Interviewer: A serine stands where a strand runs into a polar loop on our target, a bacterial MaoC family dehydratase. The target sequence is: MSGPRRQTVTVPSDIPCPQRWFDDYEAGERFTFGSTTIDEAEIIEFGRKFDPQPFHIDPEAARHTVYGRLIASGWHTGSIMMRLLGEHLLGPSSMGSPGLDELRWLAPVHPGDRLTLVVEVLEMLPSRSKPDRGIVKMAHELVNQHGATVVRSVANMMIARRPRG

The starting design, a 68-residue minibinder, is: PRFPDYRTDVEIFKALGRPPGSETMRRMEELLDSDDPEDRAELKRLVDEEWDAYDERMHPALAARRRR

This is the structural model for those sequences.
Amino acid sequence: MSGPRRQTVTVPSDIPCPQRWFDDYEAGERFTFGSTTIDEAEIIEFGRKFDPQPFHIDPEAARHTVYGRLIASGWHTGSIMMRLLGEHLLGPSSMGSPGLDELRWLAPVHPGDRLTLVVEVLEMLPSRSKPDRGIVKMAHELVNQHGATVVRSVANMMIARRPRG
Amino acid sequence: PRFPDYRTDVEIFKALGRPPGSETMRRMEELLDSDDPEDRAELKRLVDEEWDAYDERMHPALAARRRR
């Protein structure tokens, strides 16, 4: 028999994510954003600037590596995830993020891949001392056109509560 | 008067990167379950101070407005 289960209460808010305050989120909510494509030129440009390993910058050299072909840097795929979060989820209530509990690169990303952001709200941590905010802990995943998760993170999002007015 | 339960603030401080073995974190954790009014006042002070320090460092515009 499994141990005690977390009680899940799902009461969807009609408020779009960029307009939400802390109390507009609930544990168990799921969101899907995107998709976006990644191309070879982008992969090489990012690699040359930030992660210049042969399999990120040189398609011919990549054929002779353990990956067998050009792949995006993991930091590039993480940056795409952050772009989708910034475009679709985060808004004026964001107070930034103190960091991640987890980051895993789970599958290679190739030129032409189509990436979709999936978000799940894992936990809500309201501050009692600072009533203007809390932490919304979220799982963020990029999923490719085949349904495989290519990167996953568990992020702590500091979100303001609705101003009293 | 009842004191608020600060357990979630202590959990938040772990997410903020506060080292789990630090003297401040140990003291907060020692105080979480006490009903002694002096302990609860100390816990409130420690939690408030930790948040104020965080805001001074990470949200200086917000911290400055509140001091007005």

How do they meet?

Designer: That serine is S127, and the binder's D9 and W51 hydrogen-bond to it. Binder helix 1 also covers nearby strands, while helix 3 forms salt bridges with target K130 and R133. All structures and outcomes here are computed, not measured, so real binding may differ.

Interviewer: Tell me if the first round, D9Q with H59Y, compromises binding.

Designer: Yes, predicted binding is severely compromised. In helix 1, D9 hydrogen-bonds to target S127 and the backbone of R128 and S129, while the loop residue H59 bonds to the backbone of target M95. The variant cannot be placed reliably, and either edit could be responsible. We keep the starting design.

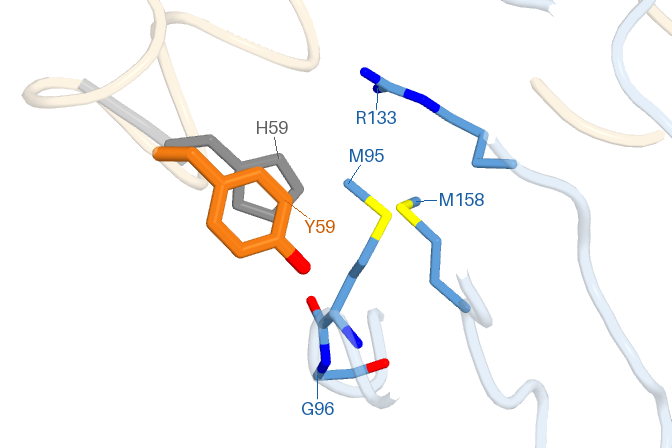
H59Y laid onto the earlier pose, with the old side chain gray, the new one orange, and target M95, G96, R133 and M158 blue. Dashes in these pictures mark polar contacts in a single prediction; the description keeps to bonds found in a majority of the models.

Interviewer: Tighter or looser binding after Y6E with R66E?

Designer: Looser, the prediction says. The loop residue Y6 rests against target R128 and S129, and glutamate loses that hold. In helix 4, E66 trades repulsion from target K130 and R133 for a salt bridge to K130, but sits near the negative D132. Losing the ring may outweigh the new bridge.

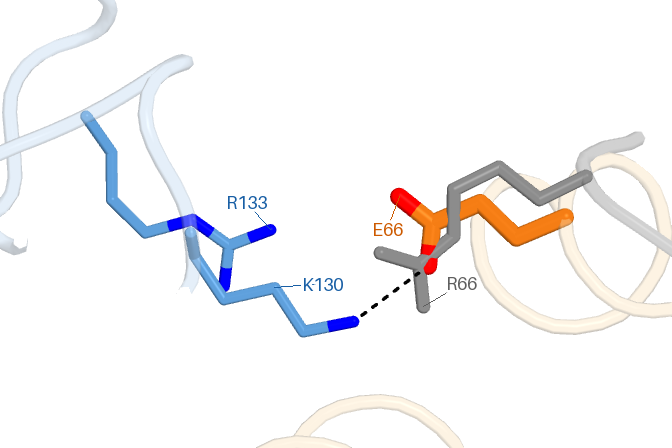
R66E beside target K130 and R133.

Interviewer: Should T8N with A15I bind worse than the best design so far?

Designer: No, it should bind better, and both edits carry forward. In helix 1, T8 only grazes target P126, whereas asparagine hydrogen-bonds to its backbone. Position 15 still meets target N156, now with a larger nonpolar side chain. Either the new bond or fuller packing could explain the gain.

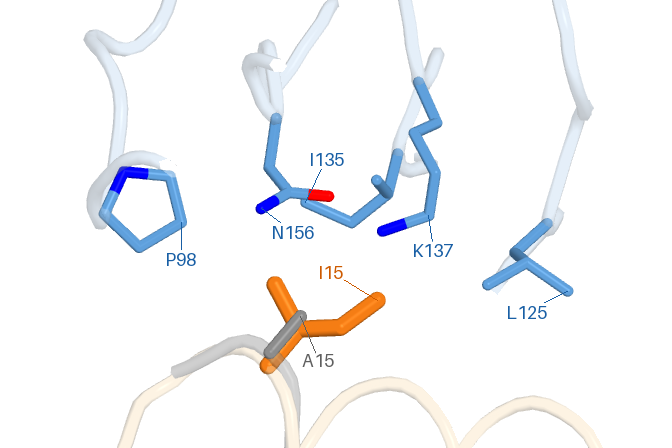
A15I among target P98, L125, I135, K137 and N156.

Interviewer: Does R18V compromise binding?

Designer: It doesn't; it strengthens predicted binding, so V18 joins N8 and I15 in the best design so far. Neither arginine nor valine at this loop position makes lasting contact with the target, so the contacts don't explain the improvement.

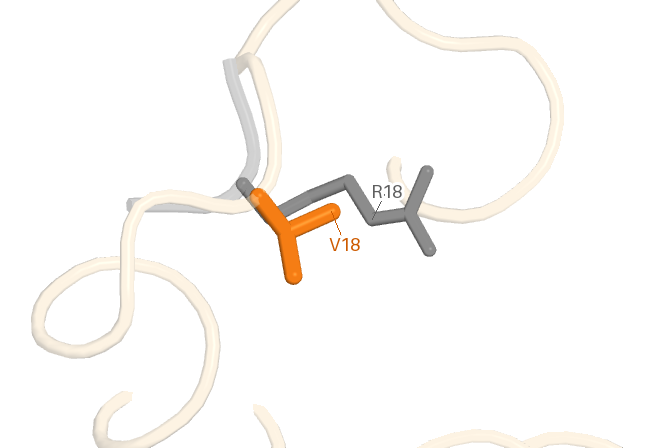
R18V, with no target residue close enough to draw.

Interviewer: Tighter or looser after R7S with L62I?

Designer: Neither, really, in the prediction, so they aren't adopted. Position 7 in helix 1 stays clear of the target either way. In helix 4, L62 brushes target M95, D132 and R133, and isoleucine brushes M95 and R133. Both positions look peripheral.

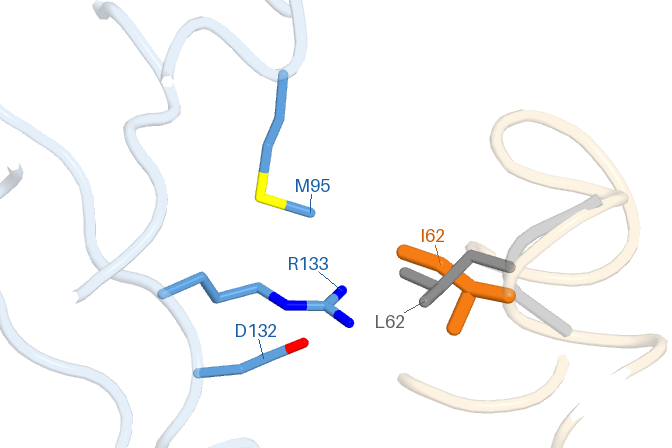
L62I near target M95, D132 and R133.

Interviewer: Would L62I alone bind worse than the best design so far?

Designer: No, it should bind about the same, and L62 stays. The faint contact with target D132 disappears again, apparently at no cost. Comparing these rounds suggests that R7S does little too.

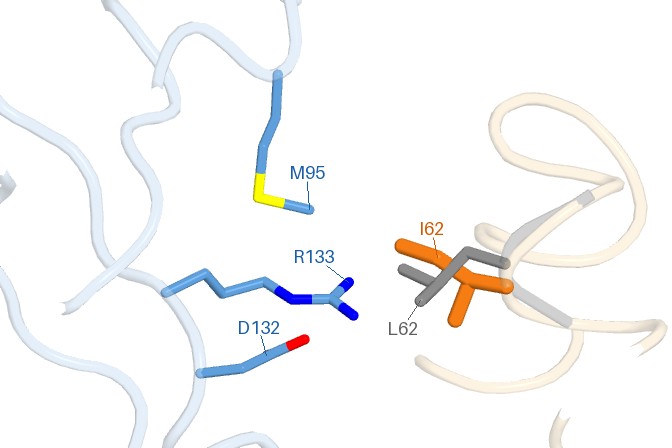
L62I as a single edit, near target M95, D132 and R133.

Interviewer: Tell me if P20G compromises binding.

Designer: Yes, predicted binding suffers. Neither residue at this loop position holds the target, and although binder E11 now meets target L125, the contacts don't account for the loss. Proline restricts a backbone and glycine frees it, so the loop may become too flexible.

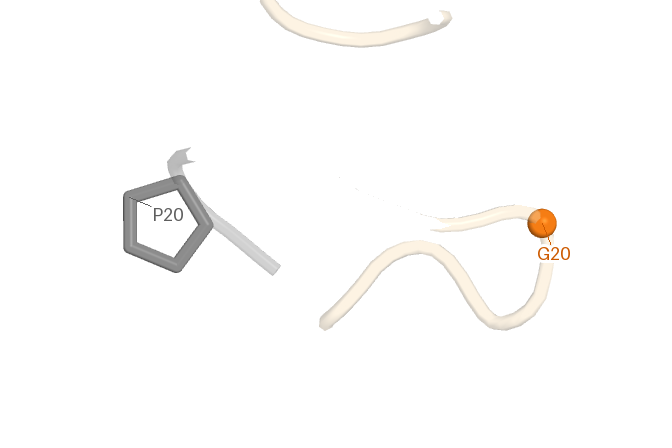
P20G, with the old binder laid onto the new pose and no target residue close enough to draw.

Interviewer: Tighter or looser after I12E?

Designer: Far looser, by prediction. I12 in helix 1 nestles against target L125, S127 and I135. Glutamate reaches the same residues, and binder I15 adds contact with I135. But a carboxylate against leucine and isoleucine gives up water without gaining a charged partner, which probably explains the penalty.

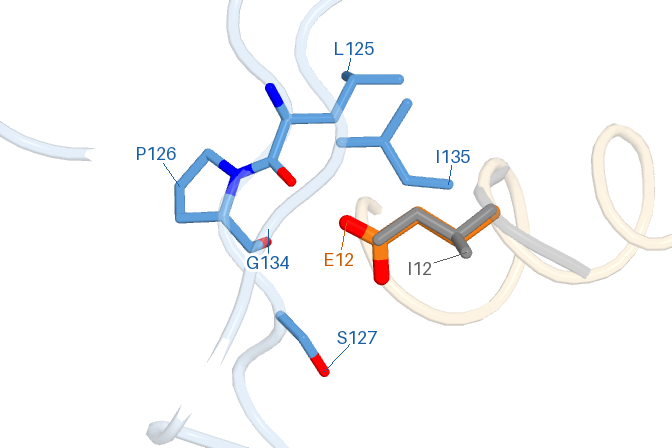
I12E among target L125, P126, S127, G134 and I135.

Interviewer: Should we expect worse binding from D9G?

Designer: Yes, far worse, with no dependable predicted pose. Glycine removes the carboxylate that bonds to target S127 and the backbone of R128 and S129, and it may also loosen helix 1. As a lone edit, it points to D9 as an anchor.

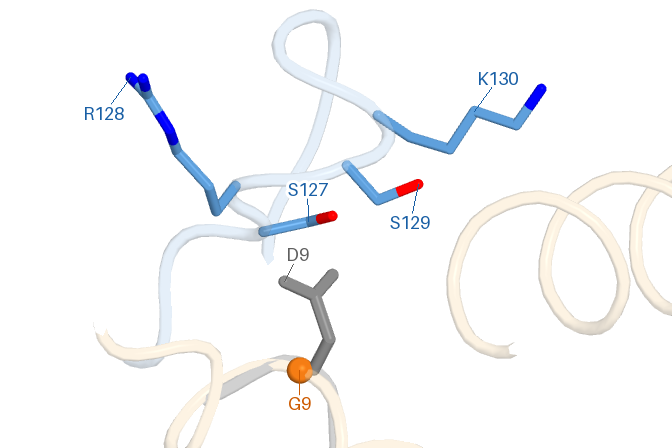
D9G laid onto the earlier pose, beside target S127, R128, S129 and K130.

Interviewer: Does R66K compromise binding?

Designer: No, predicted binding is intact but no better, so R66 stays. In the best design so far, it bridges to target D132 while lying near the positive K130 and R133. Lysine only skims D132, and binder I15 gains contact with target P98. The lost attraction and lost repulsion may roughly cancel.

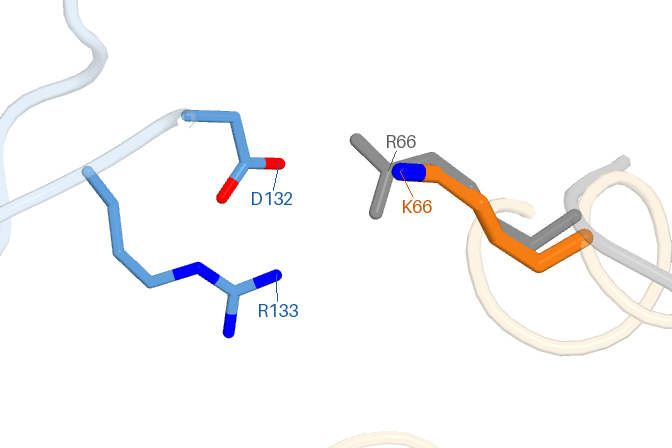
R66K near target D132 and R133.

Interviewer: Tighter or looser after Y6N with L62P?

Designer: Much looser, as modelled. Asparagine hardly reaches target R128, where tyrosine lies against both R128 and S129, and binder P4 and D9 also lose their packing against R128. P62 drops leucine's light contacts, and proline may distort helix 4. Either edit could contribute.

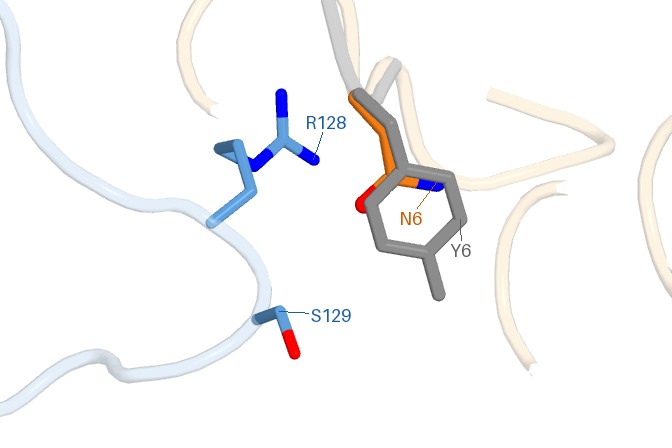
Y6N beside target R128 and S129.

Interviewer: Would I15L with S22E bind worse than the best design so far?

Designer: Yes, it should bind worse. Leucine still meets target N156, and loop position 22 stays off the target before and after. Leucine's different branching or the added charge might matter, but the contacts offer no explanation.

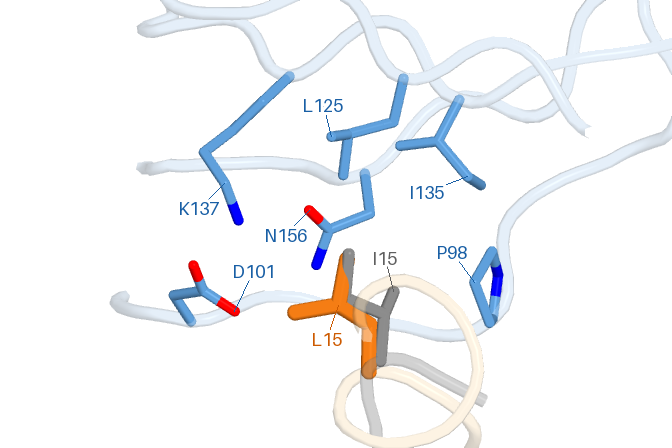
I15L among target P98, D101, L125, I135, K137 and N156.

Interviewer: Tell me if Y6Q with D9S compromises binding.

Designer: Yes, heavily, in the prediction. Q6 loses tyrosine's contacts, and S9 replaces aspartate's network with a hydrogen bond to target S129. Binder D48 and W51 lose their bonds to S129 and S127, respectively. Binder D5 and N8 find new bonds to target R128, but these seem a poor substitute for the original grip.

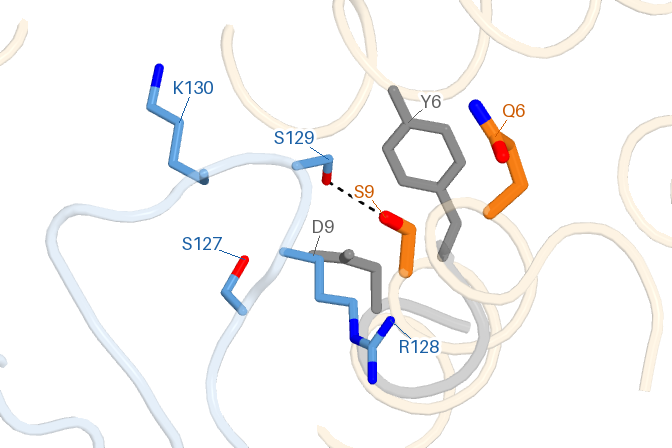
D9S and Y6Q beside target S127, R128, S129 and K130.

Interviewer: Tighter or looser after P4V?

Designer: Neither; predicted binding is about level, and P4 stays. Proline and valine both lean on target R128 from the binder's opening loop, so a small nonpolar side chain seems sufficient.

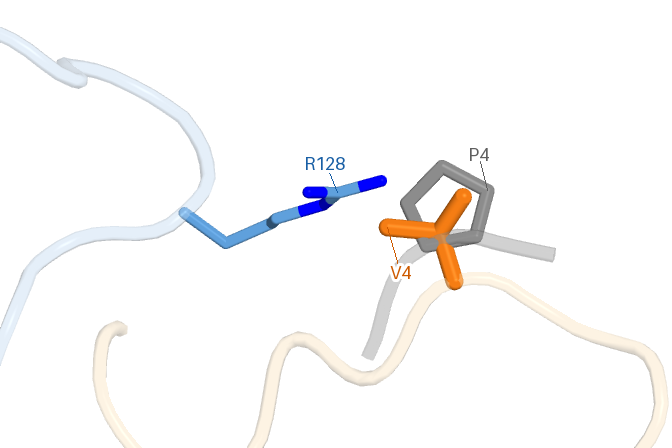
P4V beside target R128.

Interviewer: Should D55W with L62Y bind worse than the best design so far?

Designer: Yes, it should be far worse. D55 in helix 3 forms a salt bridge with target R133, whereas tryptophan just brushes R133 and M95. Y62 loses leucine's slight contacts. Binder W51 also lets go of target S127, and H59 loses its bond to M95, so the added bulk may unseat neighbouring residues.

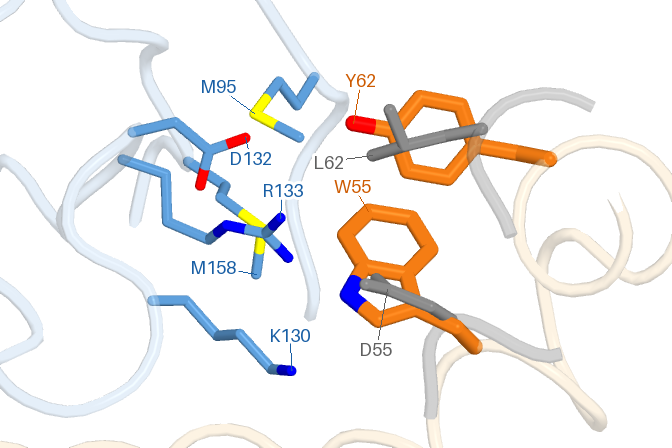
D55W and L62Y near target M95, K130, D132, R133 and M158.

Interviewer: Does D5L with D55I compromise binding?

Designer: Yes, predicted binding falls sharply. In the opening loop, L5 rests on target R128, which aspartate only grazes, but binder P4 loses its contact there. I55 lies against target K130 and R133 without offsetting their charge, though binder H59 gains a bond to R133. The missing salt bridge is a plausible cause, but the edit isn't isolated.

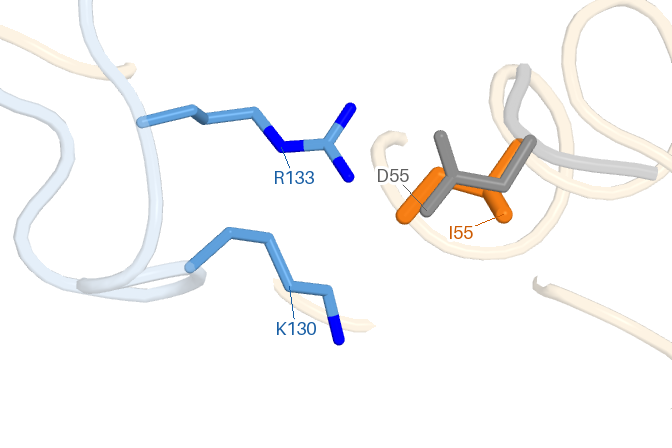
D55I beside target K130 and R133.

Interviewer: Tighter or looser after I12L with D52E?

Designer: Far looser, according to the prediction. L12 still touches target L125, S127 and I135, and E52 in helix 3 keeps the salt bridge to target K130. Unchanged partners leave the loss unexplained. Side-chain shape or reach may be critical at one or both positions.

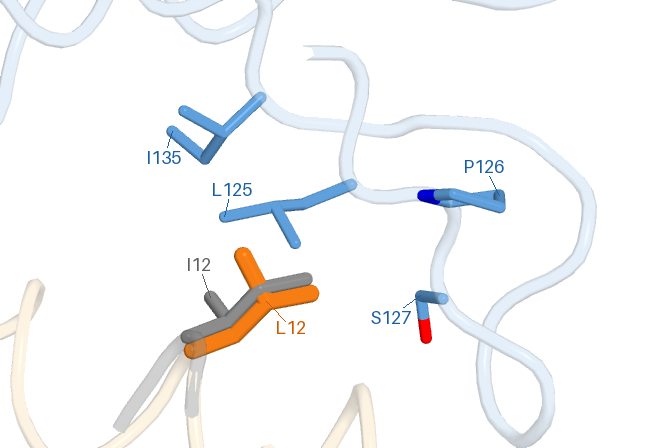
I12L among target L125, P126, S127 and I135.

Interviewer: Would you expect I15L with H59L to bind worse than the best design so far?

Designer: Yes, I expect worse. L15 keeps contact with target N156, but L59 cannot make histidine's hydrogen bond to the M95 backbone and only skims M95 and R133. That may matter, although I15L also appears in an earlier weakened pair, so the blame stays uncertain.

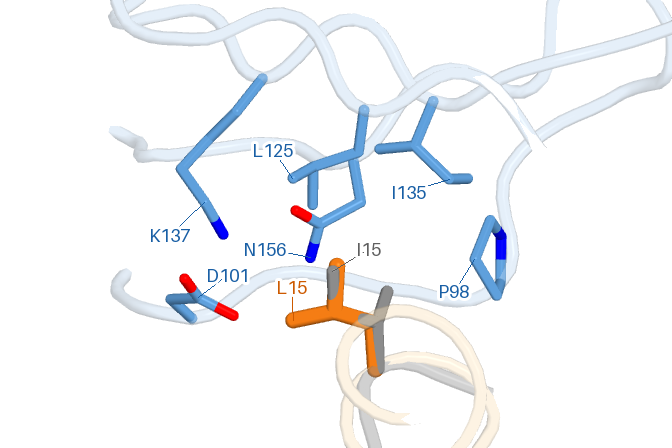
I15L, from the variant with H59L, among target P98, D101, L125, I135, K137 and N156.

Interviewer: Tell me if N8A with D9W compromises binding.

Designer: Yes, predicted binding is badly compromised, and no trustworthy pose emerges. Alanine cannot make N8's bond to the backbone of target P126, and tryptophan puts a bulky ring where D9's carboxylate meets the S127 loop. Either could hurt, though the result fits the other replacements of D9.

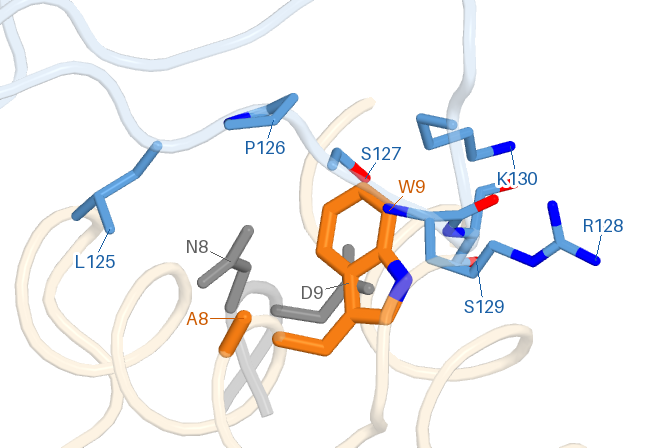
D9W and N8A laid onto the earlier pose, beside target L125, P126, S127, R128, S129 and K130.

Interviewer: Which design is best overall?

Designer: The one carrying T8N, A15I and R18V. It has a confidently modelled interface and is predicted to bind far better than the start. Its sequence is: PRFPDYRNDVEIFKILGVPPGSETMRRMEELLDSDDPEDRAELKRLVDEEWDAYDERMHPALAARRRR

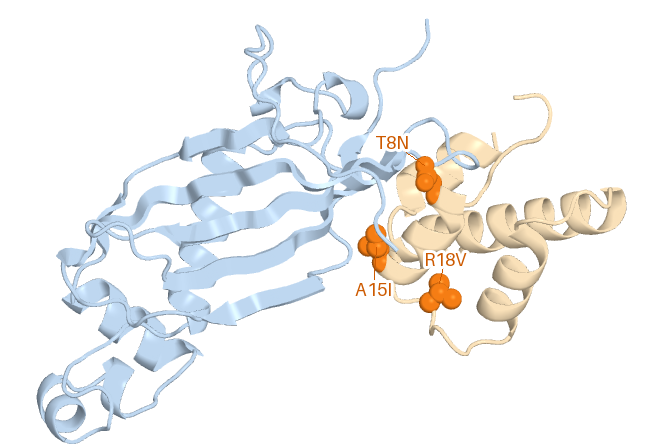
The final complex, with the target pale blue, the binder pale orange and side chains that differ from the start as orange spheres.

Interviewer: What does this target want from a binder?

Designer: The predictions favor a close polar grip on the target's S127 loop, with nonpolar cover on the neighbouring strands. The clearest needs are binder D9, a short acidic side chain bonding to that loop, and I12, a hydrophobic one against target L125 and I135. N8 and I15 help as a pair, at target P126 and N156. Away from the interface, V18 and P20 are favored for reasons the contacts don't reveal.

Paired edits suggest keeping binder Y6's ring against target R128, the acidic D52 and D55 opposite K130 and R133, and H59's bond to M95. Binder W51, Y54, L16 and D48 also line the interface, but no round edits them. Positions 4, 7, 62 and 66 tolerate modest substitutions.

The predictions argue against replacing D9, putting an acid at 12, glycine at 20 or a nonpolar residue at 55, and against assuming that a similar side chain with the same partners will fit equally well.